The target is a cyclic nucleotide-binding domain-containing protein from unclassified Zetaproteobacteria.

Target sequence: MNKTEGPKTAHSNLTAFVASVAANPLFMRFRSLGIGSELSVSDAMVLFSCFEEERFRKGEEIYNAGANSARNVYMILEGSVSVRDESGNFYSTLRAGDVFGLFSFLDERPHSVTVTAQEELTVLSLSRAYFDVITLEDPLLGNRLLHFMFRLLSHMSLKLESEYAALRDYARSFHL

Starting minibinder sequence: MLTDKEILKLSAKEQIKILKKEEKRLKNIIKKDEKEIKDPSVPDRFKKRYAFLKILAKENLEVAQKNIKELKKI

Predicted starting complex, target first:
Amino acid sequence: MNKTEGPKTAHSNLTAFVASVAANPLFMRFRSLGIGSELSVSDAMVLFSCFEEERFRKGEEIYNAGANSARNVYMILEGSVSVRDESGNFYSTLRAGDVFGLFSFLDERPHSVTVTAQEELTVLSLSRAYFDVITLEDPLLGNRLLHFMFRLLSHMSLKLESEYAALRDYARSFHL
Amino acid sequence: MLTDKEILKLSAKEQIKILKKEEKRLKNIIKKDEKEIKDPSVPDRFKKRYAFLKILAKENLEVAQKNIKELKKI
């Protein structure tokens, strides 16, 4: 008895795609971190698939202040980076769940900081050029990406506001 | 470009006309993505990008075709 799955349809290709993403350990990592943990499975799969996985060795510069900008946004899945200003002064360490390059991606200005891998680093990256292709071919997906990036910015801003409020309250406790 | 609210005010015939235009656009995108995937000069990582976009375009096309079919019943 001949048994055929029948002609393969768009649903068959989508099913294979979904299985491939679900089996990717980095997708599980993405879903465990920050904004990724707040997404539906369907949204997380589509958004994750818009990004490329990149790895950097310890000491490797992702980009430097004043240099050529590829205008990528980066989300850290594993490892950490150091951030230094144009003078080389250390500003911060970013870790899994943190995002960098978002302002340069959005406003297309040159990098004002140097970002260096402190240890073996795995990131998700999205170039501005590819974002523009996505938006042209699938405007609804482009809109979903913008909303996702806006949520990333909102979380960064709320964290900064919370830290500022704590610093202000600490200063006031000295009755100055 | 018409908003969702403006589309809901249109007759079924007018909505089908908009969906037929979208159907044509999506078919052209699928053909473009297929050409990029088959082009041996395109690096594999870019072929993965076009493969992903093609899957989504096919899903969007199927939805548009279902909506046209449902509107024709009215």

All structures and binding effects described here are predicted by computation, not measured.

## Candidate 1: position 52

The binder is altered by F to I at position 52, in its second helix, where the phenylalanine rests against target F17, S49, C50 and L141. Its predicted grip is thereby greatly loosened, and the starting design remains the current lead.

The candidate has no reliable placement on the target. Isoleucine is still hydrophobic, but it is shorter and branched near the backbone, so it probably cannot fill the space a flat ring occupies.

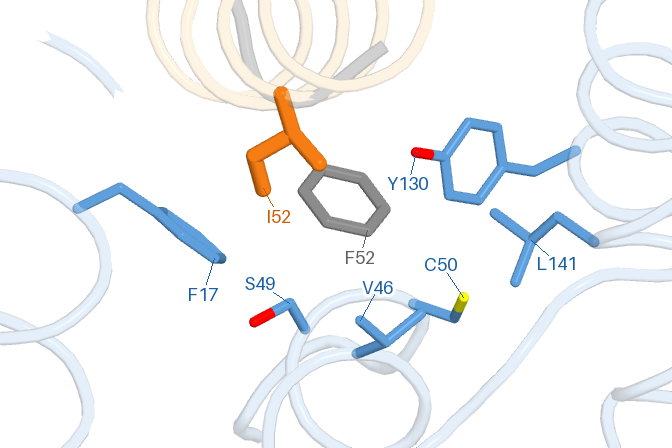
F to I at position 52, laid onto the lead's pose near target F17, S49, C50 and L141, with the old side chain gray, the new one orange and target residues blue. Only one of the repeated predictions is pictured each time, with dashes for its possible hydrogen bonds; some don't hold up in repeat predictions, and the text doesn't count them.

## Candidate 2: position 25

The edit is R to Y at position 25, in the binder's first helix, where arginine hydrogen-bonds to the backbone of target E137. The modelled grip of this variant loosens sharply, and the edit is dropped.

No dependable pose emerges. Tyrosine can donate a hydrogen bond, but it likely lacks the flexible reach needed here, and it removes a positive charge beside an acidic stretch of the target.

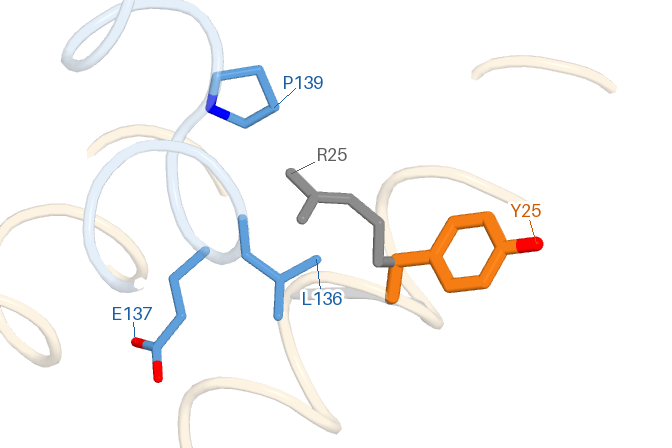
R to Y at position 25, laid onto the lead's pose near target L136, E137 and P139.

## Candidate 3: position 56

The edit is L to M at position 56, where the second-helix leucine only grazes target D138 and L141. Carrying it, the binder is predicted to bind better than the current lead, and takes its place.

M56 settles against target V46 and L141, although binder I55 loses contact with target L14. Methionine's longer, unbranched chain probably reaches hydrophobic surface that leucine misses.

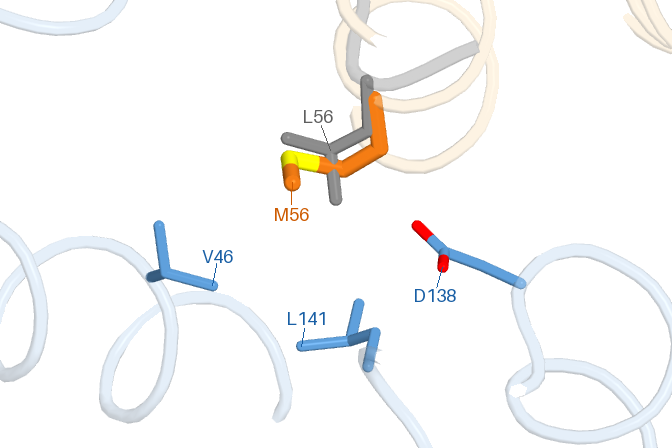
L to M at position 56, with target V46, D138 and L141.

## Candidate 4: position 59

The edit is E to F at position 59, where the second-helix glutamate lies against target L14. This variant is predicted to lower affinity substantially and is set aside.

F59 meets target L14, F17, V18, S42, M45 and V46, but the pose shifts. Binder R25 trades its hydrogen bond to the target E137 backbone for a salt bridge with D138 and contact with L140. Binder I29 moves from target E137 to D138, and binder R49 loses its salt bridge with target E52. Accommodating the ring seems to cost more elsewhere than it gains locally.

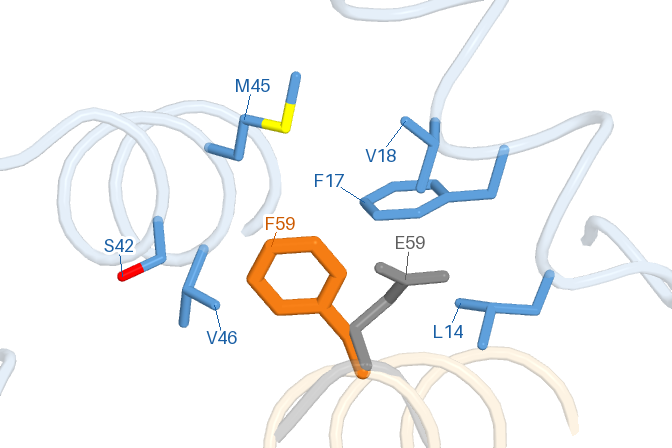
E to F at position 59, with the old binder laid onto the new pose near target L14, F17, V18, S42, M45 and V46.

## Candidate 5: position 33

The edit is D to N at position 33, where the first-helix aspartate sits near the like charge of target E137. Once it is introduced, the predicted interaction weakens markedly, so D33 stays.

The candidate cannot be placed with confidence. Removing a repulsion would normally help, and the contacts do not explain this result.

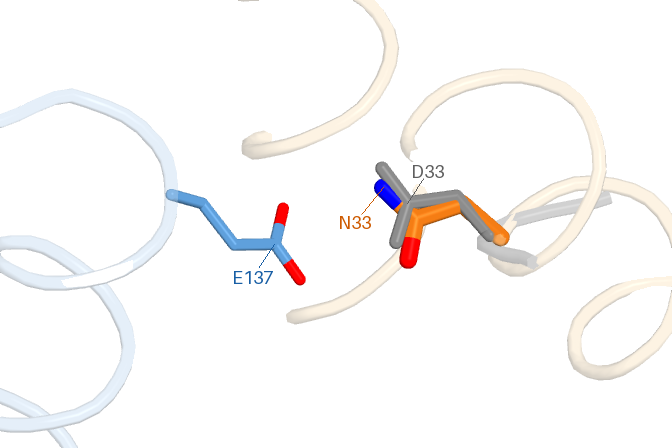
D to N at position 33, laid onto the lead's pose near target E137.

## Candidate 6: position 45

The binder is altered by R to K at position 45, where the second-helix arginine leans on target E52 and forms a salt bridge with it. Its predicted grip stays about as it was, and the lead keeps R45.

Lysine preserves both the contact and the bridge, suggesting that either long, positive side chain serves.

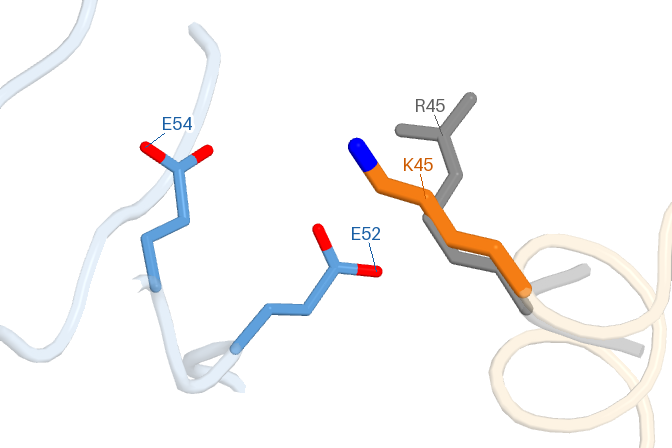
R to K at position 45, with target E52 and E54.

## Candidate 7: position 55

The edit is I to V at position 55, where the second-helix isoleucine contacts target F17. The variant's computed grip neither tightens nor loosens appreciably, and the edit is not kept.

Valine still reaches F17, so isoleucine's extra carbon appears to add little.

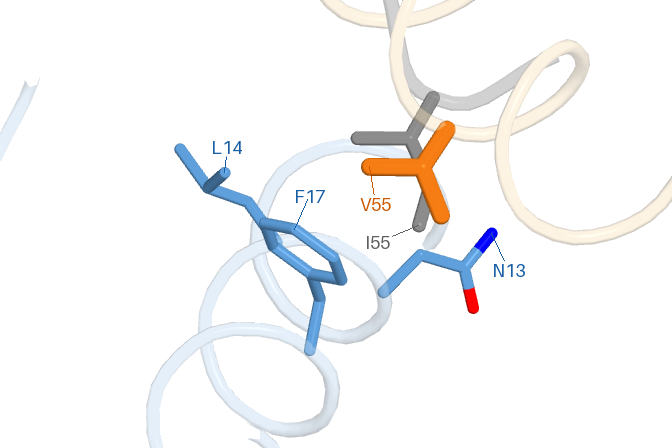
I to V at position 55, with target N13, L14 and F17.

## Candidate 8: position 53

The edit is L to E at position 53, where the second-helix leucine sits against target I134. Carrying it, the binder is expected to bind far worse than the current lead, which stands.

No trustworthy pose is found. Glutamate would put a charge against hydrophobic surface and near target E137, and both are plausibly costly.

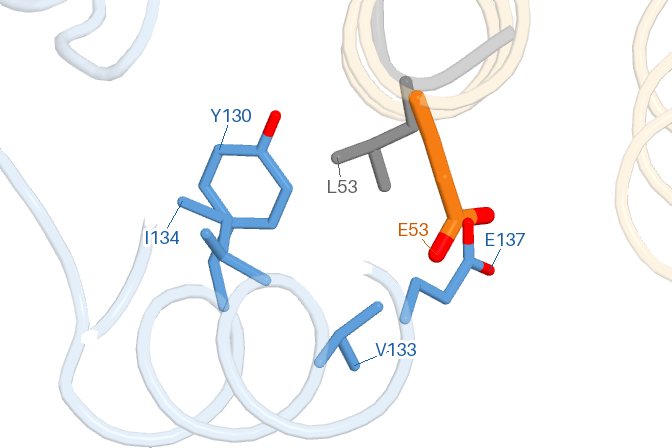
L to E at position 53, laid onto the lead's pose near target Y130, V133, I134 and E137.

## Candidate 9: position 52

The edit is F to S at position 52, replacing the ring that contacts target F17, S49, C50 and L141. The prediction marks this variant as strongly affinity-lowering, and F52 stays.

Its placement is uncertain. Small, polar serine would leave the site largely empty. Together with the isoleucine result, this suggests that the ring's size and shape matter beyond hydrophobicity alone.

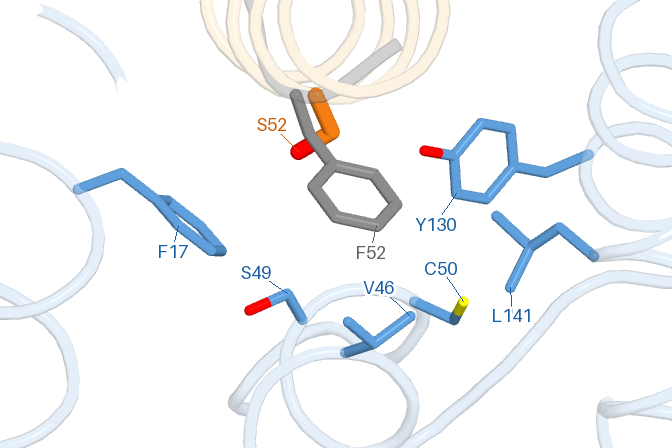
F to S at position 52, laid onto the lead's pose near target F17, S49, C50 and L141.

## Candidate 10: position 46

The edit is F to W at position 46, where the binder's second-helix phenylalanine makes no consistent contact with the target. Once it is introduced, the modelled interaction strengthens greatly. This candidate, which also carries M56, becomes the current lead.

W46 lies against A129, Y130 and V133 on a target helix. The larger indole ring probably bridges a gap that phenylalanine cannot, burying additional nonpolar surface.

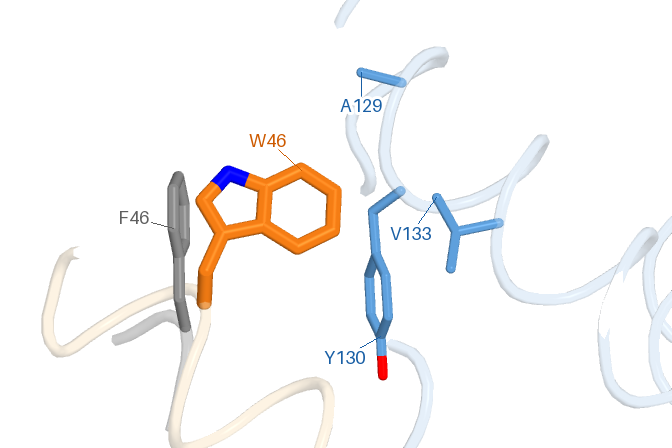
F to W at position 46, with target A129, Y130 and V133.

## Candidate 11: position 56

The binder is altered by M to Y at position 56. In the current lead, this methionine only brushes target V46, D138 and L141. The predicted grip is loosened by the edit, so M56 is retained.

Y56 contacts target V46 and L141, and binder Y50 gains contact with target V133, but binder F52 loses target L141. The rigid ring may crowd F52 where flexible methionine fits alongside it.

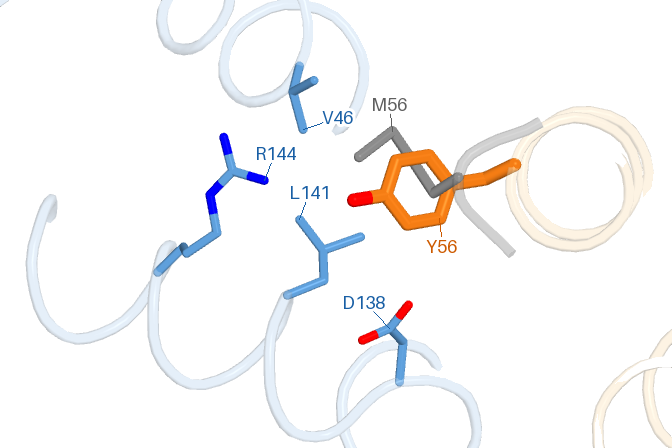
M to Y at position 56, with target V46, D138, L141 and R144.

## Candidate 12: position 59

The edit is E to Q at position 59, where glutamate rests on target L14. The expected grip of this variant is essentially unchanged, and the lead keeps E59.

Glutamine touches L14 only lightly. Given the phenylalanine result, a slender polar side chain seems to suit this spot, with the charge itself dispensable.

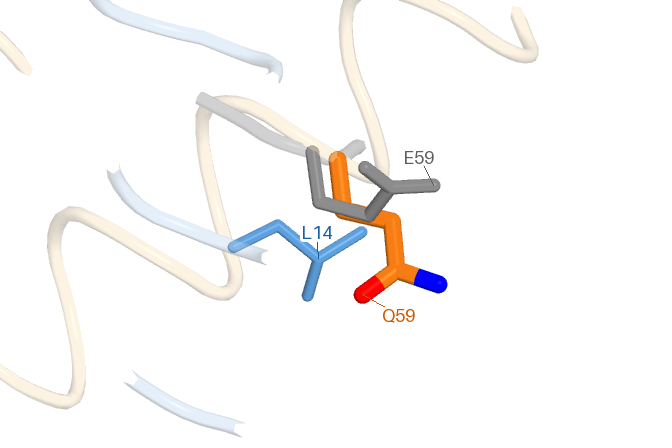
E to Q at position 59, with target L14.

## Candidate 13: position 29

The edit is I to V at position 29, where the first-helix isoleucine lies against target E137. Carrying it, the binder is predicted to bind much like the current lead, which stays in place.

Valine keeps the E137 contact, and binder Y50 picks up target V133 without evident benefit. The smaller side chain apparently suffices.

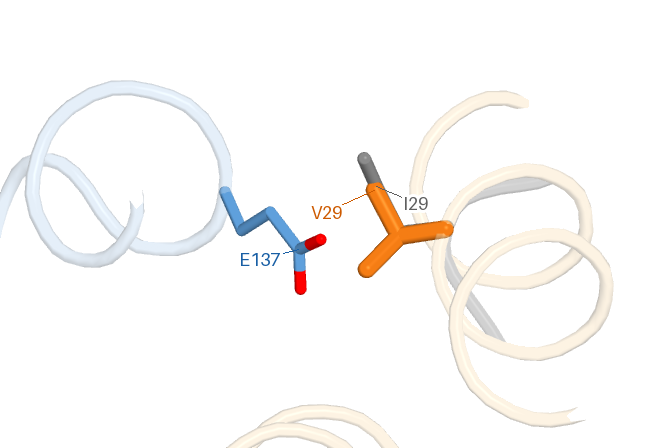
I to V at position 29, with target E137.

## Candidate 14: position 72

The edit is K to E at position 72, near the end of the second helix, where lysine has no regular target contact. This variant is computed to be roughly affinity-preserving and is not adopted.

Glutamate also stays clear of the target, which likely explains why reversing the charge matters so little.

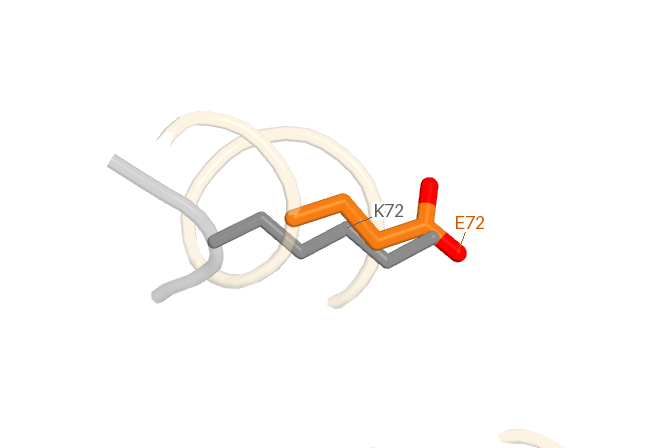
K to E at position 72, with no target residue close enough to be drawn.

## Candidate 15: position 58

The edit is K to E at position 58, where the second-helix lysine just skims target N13. Once it is introduced, the predicted interaction persists at about the same strength, and K58 stays.

E58 contacts target A10 and hydrogen-bonds to N13. A hydrogen bond at the interface's edge competes with water, which may be why it brings no clear gain.

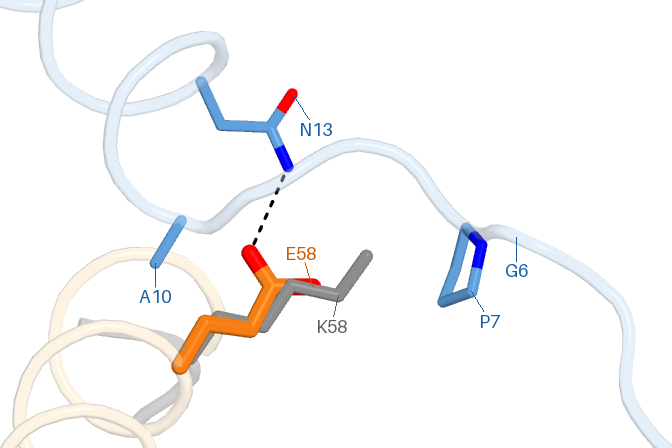
K to E at position 58, with target G6, P7, A10 and N13.

## What the predictions favor

The best design is candidate 10, carrying L to M at position 56 and F to W at position 46. Its interface is modelled with confidence, and it is predicted to bind far better than the starting design.

Final sequence: MLTDKEILKLSAKEQIKILKKEEKRLKNIIKKDEKEIKDPSVPDRWKKRYAFLKIMAKENLEVAQKNIKELKKI

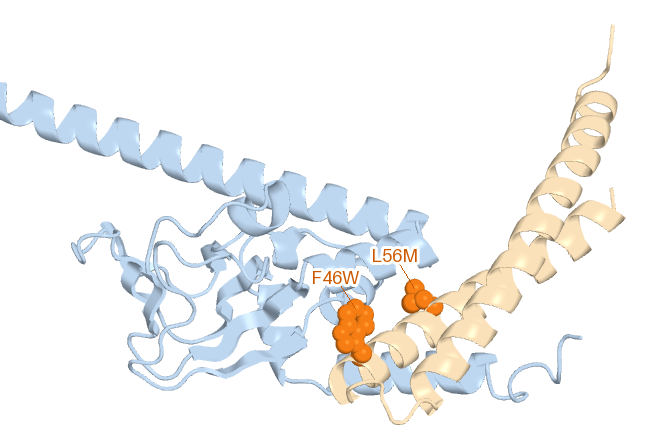
The whole final complex, with the target pale blue, the binder pale orange and the side chains that differ from the start as orange spheres.

The predictions favor a hydrophobic face on the binder's second helix: tryptophan at 46 against target A129, Y130 and V133; phenylalanine at 52 against target F17, S49, C50 and L141; leucine at 53 against target Y130, I134 and E137; and flexible methionine at 56 near target V46 and L141.

Around that face, the favored binder keeps R25 bonded to the target E137 backbone, and retains D33 despite its nearby like charge. Target E52 pairs with arginine or lysine at binder position 45. Binder R49 also bridges to target E52, and binder N60 hydrogen-bonds to target D138, though neither is tested by an edit.

Binder positions 29 and 55 accept isoleucine or valine, 59 accepts glutamate or glutamine, and 58 and 72 accept either charge. The predictions argue against smaller side chains at 52, glutamate at 53, tyrosine at 25, asparagine at 33, and aromatic rings at 56 or 59, where new contacts come with the loss of existing ones.